Target: ribonuclease P protein component from Candidatus Kaiserbacteria.

Target sequence: MTRDVRLKRADVAAFGRPSKRFHGALFSLSVAPLPPVRQWAYACIVSKRVAGKATHRNRIKRRCREAARRSLKEFPPQKPAALVFRAKEAAGEATFADIDADVRALVDKIARTGYNLSQ

Starting nanobody, numbered sequentially: EVQLVESGGGLVQAGGSLRLSCVASGIDVEDDMMAWYRQPPGNERDWVATILDDDLLYADSVKGRFTVSRDNAKNTLYLQMNSLEPEDTATYYCWDLQSNIWGQGTLVTVSS

Every structure and binding outcome here is a computational prediction, not a measurement.

## Candidate 1

Rank Asp53Glu against the starting nanobody: which is predicted to bind more strongly?

Result: The candidate appears stronger and becomes the parent, the design that further mutations build on. In CDR2, Asp53 forms a salt bridge with target Lys61. Glutamate keeps it and adds another with target Arg65, probably because its extra methylene extends its reach.

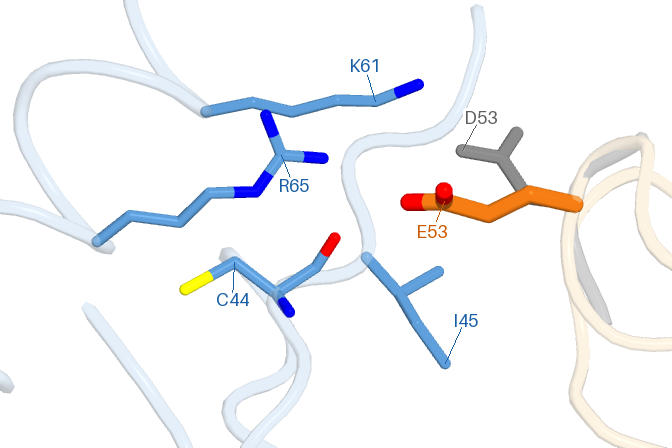
Asp53Glu near target Lys61 and Arg65, with the old side chain gray, the new one orange and target residues blue. Here and below, any dashes link polar atoms that lie close in one sampled model; the text goes by what most predictions agree on, which may be fewer bonds.

## Candidate 2

What do Asp31Gly and Leu52Arg do to predicted affinity?

Result: They lower it sharply. In the parent, Asp31 in CDR1 rests against target Ser47, and Leu52 in CDR2 against target Leu7 and Ile45. The candidate cannot be placed reliably. Glycine removes a side chain and arginine brings charge to a hydrophobic patch, so either could be responsible.

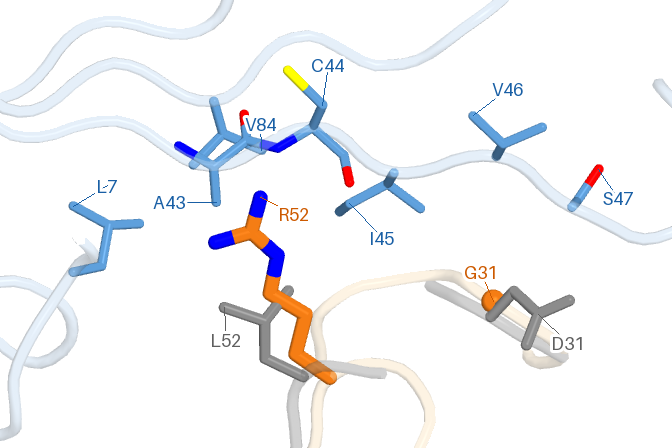
Leu52Arg and Asp31Gly, overlaid on the parent's pose, near target Leu7, Ile45 and Ser47.

## Candidate 3

Do Tyr58Leu, Leu97Asn, Ser99Ile and Asn100Glu give the target a stronger predicted partner?

Result: No, a much weaker one. The parent's Leu97, in CDR3, lies against target Ser30 and Val84, while the other three residues only graze the target. No dependable complex emerges, so the contacts cannot identify the cause.

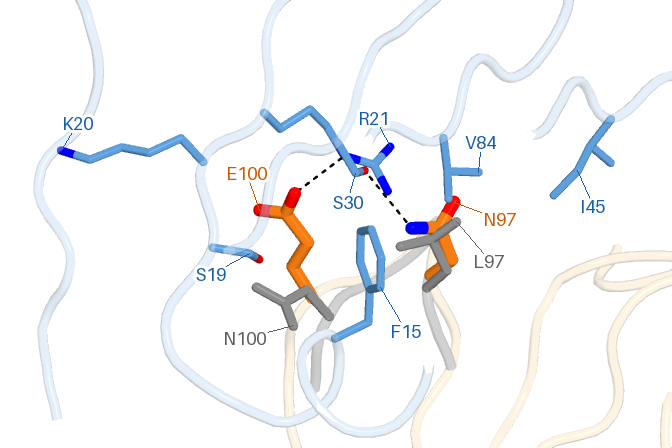
Leu97Asn and Asn100Glu near target Arg21, Ser30 and Val84.

## Candidate 4

Rate Met33Tyr, Leu52Asn, Asp55Thr and Ser99Thr together: helps, hurts or neutral?

Result: Hurts predicted binding badly. The parent's Met33, in CDR1, touches target Val12 and Phe15, and its Asp55, in CDR2, pairs with target Arg6. The candidate's placement is uncertain. Crowding by tyrosine, polarity at position 52 and the lost charge could all contribute.

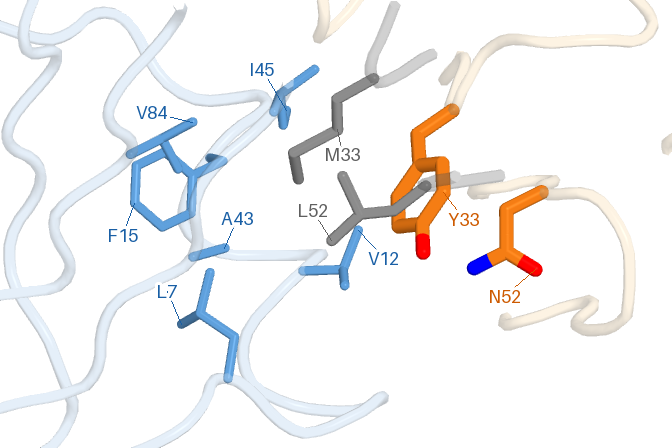
Met33Tyr and Leu52Asn near target Val12, Phe15 and Ile45.

## Candidate 5

What is the predicted effect of Asp31Ser and Asp55Gly on binding?

Result: Strongly negative. These mutations remove the aspartates that meet target Ser47 and Arg6, and no clear binding mode remains. Losing two negative charges plausibly weakens attraction to this basic surface.

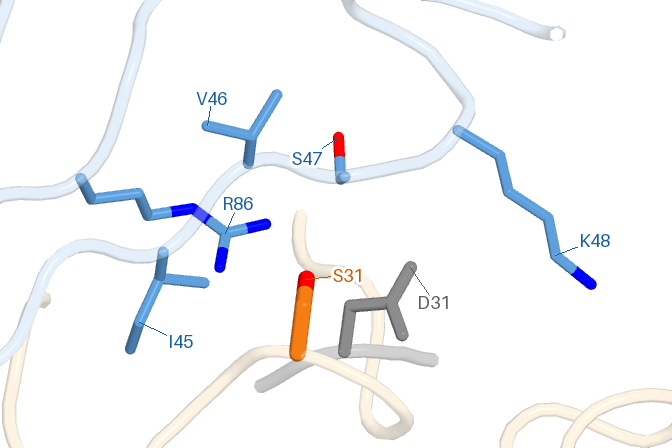
Asp31Ser near target Ser47, Lys48 and Arg86.

## Candidate 6

Would Leu57Tyr, Leu97Asn, Gln98Trp and Asn100Asp be expected to raise or lower binding?

Result: Raise it, most likely, and all four carry forward. In CDR2, Tyr57 keeps leucine's contact with target Val12 and adds target Lys8 and Arg9. In CDR3, Asn97 trades packing for hydrogen bonds to target Arg21 and Ser30, while binder Asp100 settles against that arginine.

Binder Trp98 gives up glutamine's hydrogen bond to target Arg86 but spreads its broad ring across target strand residues 28–30 and 84–86. No mutation earns the credit alone. Leu97Asn also appears in candidate 3, so a losing combination need not condemn each member.

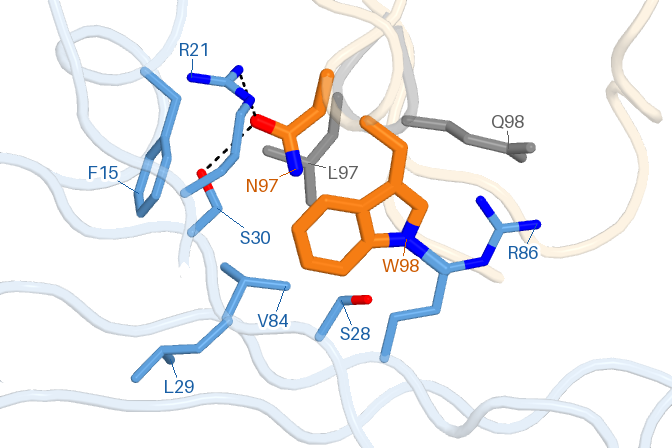
Gln98Trp and Leu97Asn near target Arg21, Ser30 and Arg86.

## Candidate 7

Rank Glu30Arg with Tyr57Thr against the parent: which should bind more strongly?

Result: The parent, by a wide predicted margin. Its Glu30, in CDR1, forms a salt bridge with target Lys48, which arginine would probably repel. Threonine may also be too small to cover target Lys8, Arg9 and Val12. The candidate finds no convincing fit.

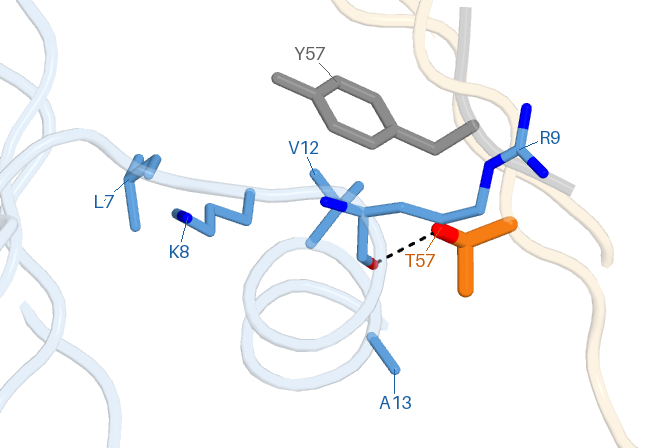
Tyr57Thr near target Lys8, Arg9 and Val12.

## Candidate 8

What do Glu53Gly and Asn97Gly do to computed affinity?

Result: They lower it greatly. Glycine can supply neither the salt bridge to target Lys61 nor the side-chain hydrogen bonds to target Arg21 and Ser30. It may also loosen both loops, though there is no reliable structure to check.

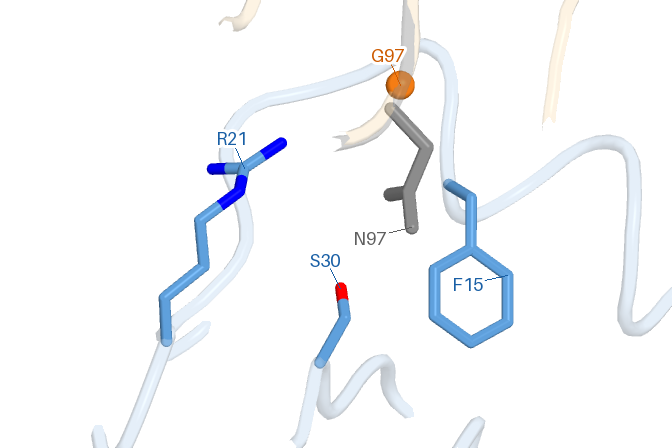
Asn97Gly near target Phe15, Arg21 and Ser30.

## Candidate 9

Do Asp32Ile, Thr50Ser, Tyr58Phe and Asp100Asn make a stronger predicted partner?

Result: No, a far weaker one. The parent's Asp32, in CDR1, pairs with target Arg86, its Thr50, in CDR2, touches target Val12, and its Asp100 meets target Arg21. Removing two acids beside arginines is a plausible cause, but the candidate's position is unresolved.

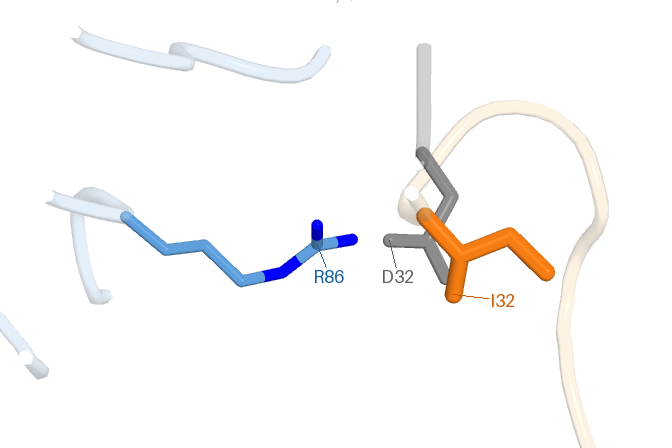
Asp32Ile near target Arg86.

## Candidate 10

Rate Tyr57Trp with Asn97Leu: helps, hurts or neutral?

Result: Hurts predicted binding. Binder Trp57 adds packing and a hydrogen bond to the backbone of target Leu7. Binder Leu97 touches target Phe15 and Val84 but forfeits the hydrogen bonds to target Arg21 and Ser30. The binder's Met33 and Glu53 also lose contacts, and together these losses apparently outweigh the gains.

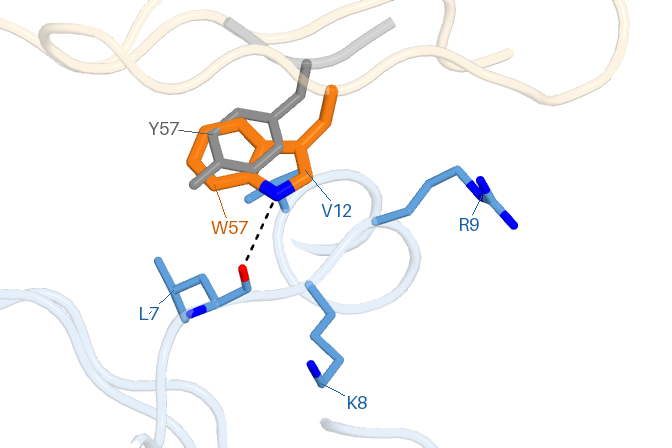
Tyr57Trp near target Leu7, Lys8, Arg9 and Val12.

## Candidate 11

What is the modelled effect of Met33Tyr and Asp100Trp on binding?

Result: Strongly negative. The parent's Met33 nestles among target Val12, Phe15 and Val84, where a rigid, polar-tipped ring may fit poorly. Tryptophan meanwhile replaces an acid beside target Arg21. The candidate has no trustworthy pose, and the two effects cannot be separated.

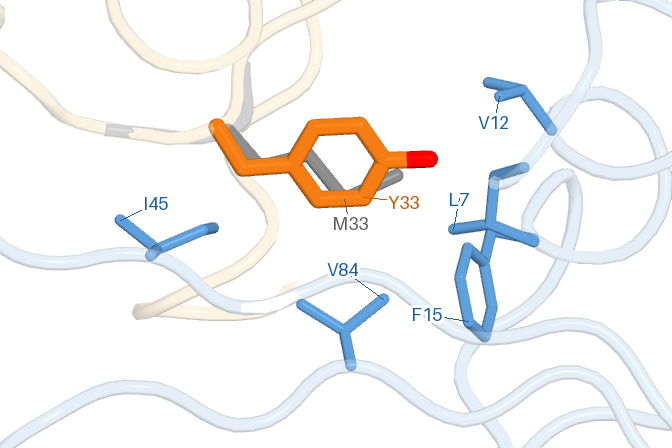
Met33Tyr near target Val12, Phe15 and Val84.

## Candidate 12

Would Glu53Asp, Tyr57Trp, Asn97His and Trp98Gln be expected to raise or lower binding?

Result: Lower it, most likely. Binder Asp53 still pairs with target Lys61 but no longer reaches target Ile45 or Val46. Binder Gln98 hydrogen-bonds to target Arg86 but covers much less of the strands. New hydrogen bonds from binder Trp57 and His97, to target Leu7 and Arg86 respectively, seem insufficient compensation.

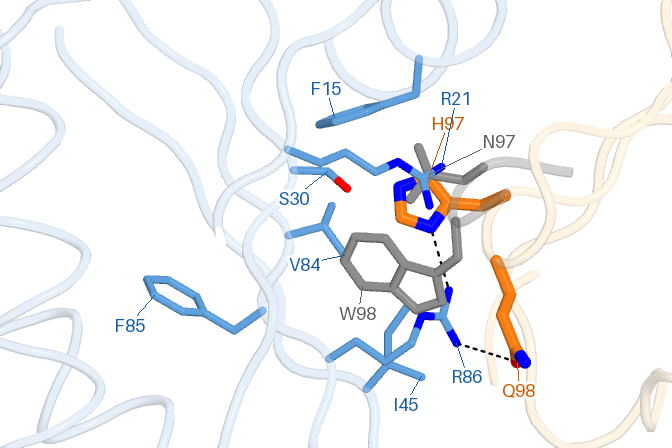
Trp98Gln and Asn97His near target Ser30, Val84 and Arg86.

## Candidate 13

Rank Glu30Ala, Leu52Phe, Tyr58Trp and Asn97Leu together against the parent: which is predicted to bind more strongly?

Result: The parent, by far. The mutations remove side chains that bond with target Lys48, Arg21 and Ser30, and phenylalanine may crowd target Ile45. With no settled arrangement for the candidate, these explanations remain tentative.

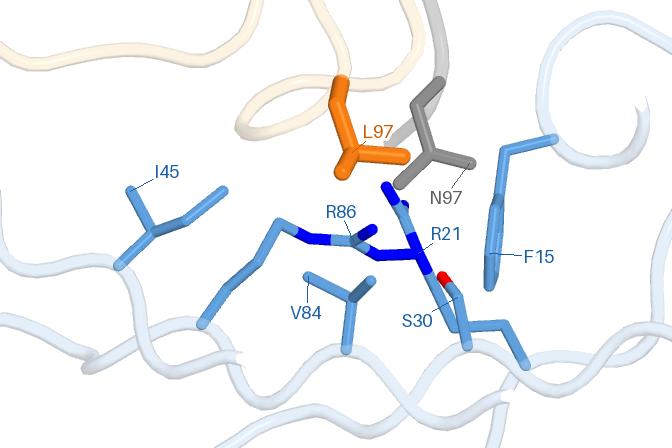
Asn97Leu near target Phe15, Arg21 and Ser30.

## Candidate 14

What do Asp55Asn and Trp98Asp do to predicted affinity?

Result: They raise it greatly, and both carry forward. Binder Asp98 exchanges broad packing for a salt bridge with target Arg86 and a hydrogen bond to target Ser28. Binder Asp28, in CDR1, now engages the same arginine, although binder Glu30 loses its salt bridge with target Lys48.

Position 55 has no persistent target contact in this parent or the candidate. Charge pairing around target Arg86 is therefore the likelier explanation, but neither mutation is tested alone.

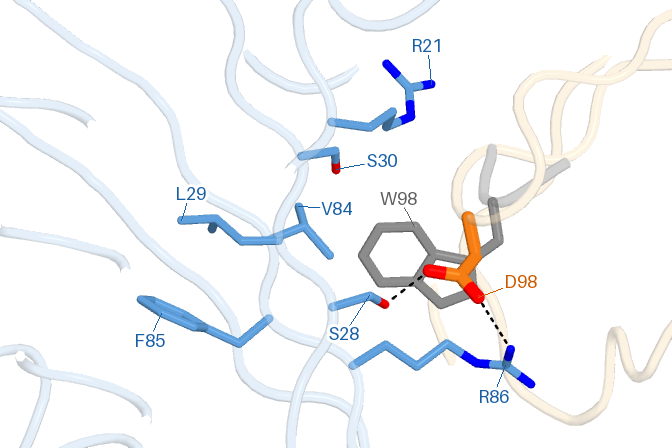
Trp98Asp near target Ser28 and Arg86.

## Candidate 15

Do Glu53Asp, Tyr57Trp, Asn97Asp and Asp98Gln give the target a stronger predicted partner?

Result: No, a much weaker one. Glutamine cannot keep the salt bridge to target Arg86, the shorter acid at 53 may miss target Ile45, and aspartate at 97 lacks asparagine's side-chain hydrogen-bond donor. Any could matter, as the modelled complex is unreliable.

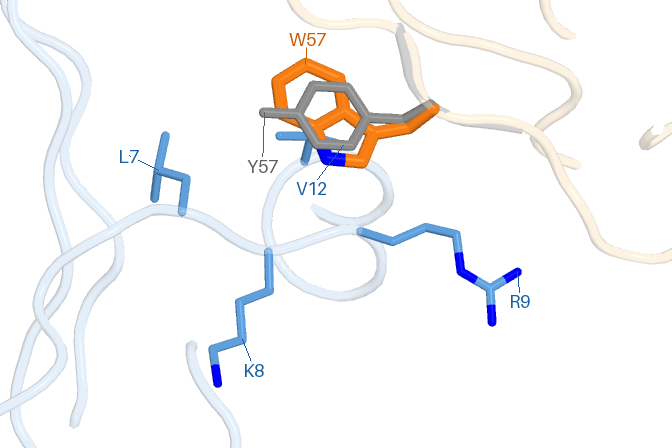
Tyr57Trp, overlaid on the parent's pose, near target Leu7, Lys8, Arg9 and Val12.

## Candidate 16

Rate Met33Phe: helps, hurts or neutral?

Result: Hurts predicted binding severely. Phenylalanine retains contact with target Phe15 and Val84 but loses target Val12. Binder Asp28 releases target Arg86, while binder Glu30 regains its bridge to target Lys48. A rigid ring probably shifts CDR1 where flexible methionine fits, consistent with both candidates containing Met33Tyr.

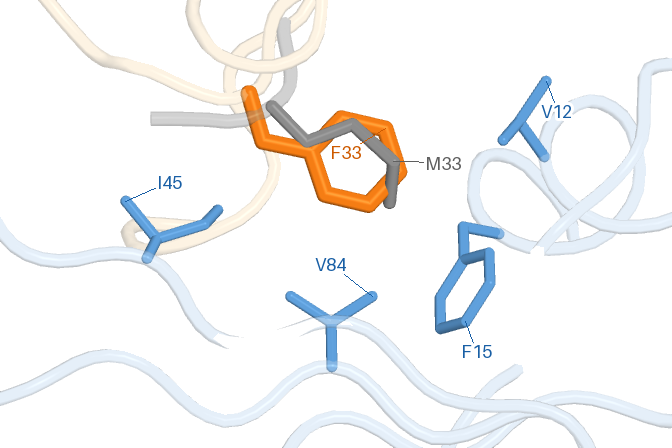
Met33Phe near target Val12, Phe15 and Val84.

## What the predictions favor

Candidate 14 is the best design, with far stronger predicted binding than the start. It carries Asp53Glu, Asp55Asn, Leu57Tyr, Leu97Asn, Gln98Asp and Asn100Asp.

Final sequence: EVQLVESGGGLVQAGGSLRLSCVASGIDVEDDMMAWYRQPPGNERDWVATILEDNLYYADSVKGRFTVSRDNAKNTLYLQMNSLEPEDTATYYCWDNDSDIWGQGTLVTVSS

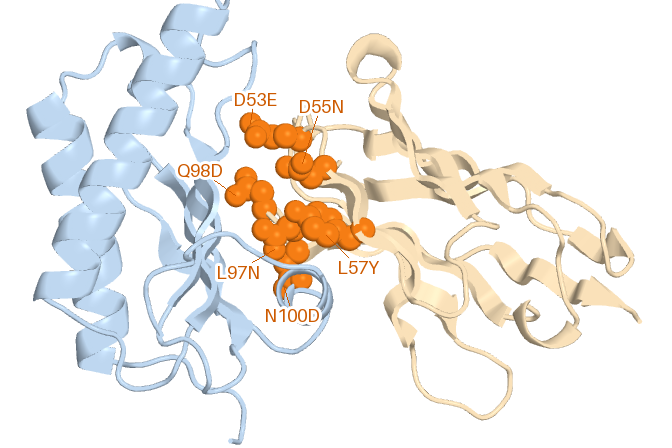
The final complex, with the target pale blue, the binder pale orange and side chains that differ from the start as orange spheres.

The predictions favor acids facing the target's basic residues. Binder Asp28, Asp32 and Asp98 surround target Arg86, while binder Glu53, Asp60 and Asp100 pair with target Lys61, Arg9 and Arg21, respectively. At position 53, the longer acid is preferred.

They also favor well-fitted packing: flexible Met33 against target Val12, Phe15 and Val84, aliphatic Leu52 against target Ile45, and aromatic Tyr57 along target Lys8, Arg9 and Val12. The binder's neutral, polar Asn97 supplies hydrogen bonds. Its Tyr37, Trp47, Trp95 and Trp102 contact the target between Arg9 and Gly16, though no candidate tests them.

The clearest thing to avoid is an aromatic ring at binder position 33. Evidence from combined mutations also argues against arginine at 30 or 52, tryptophan at 57, and stripping away acids that touch the target.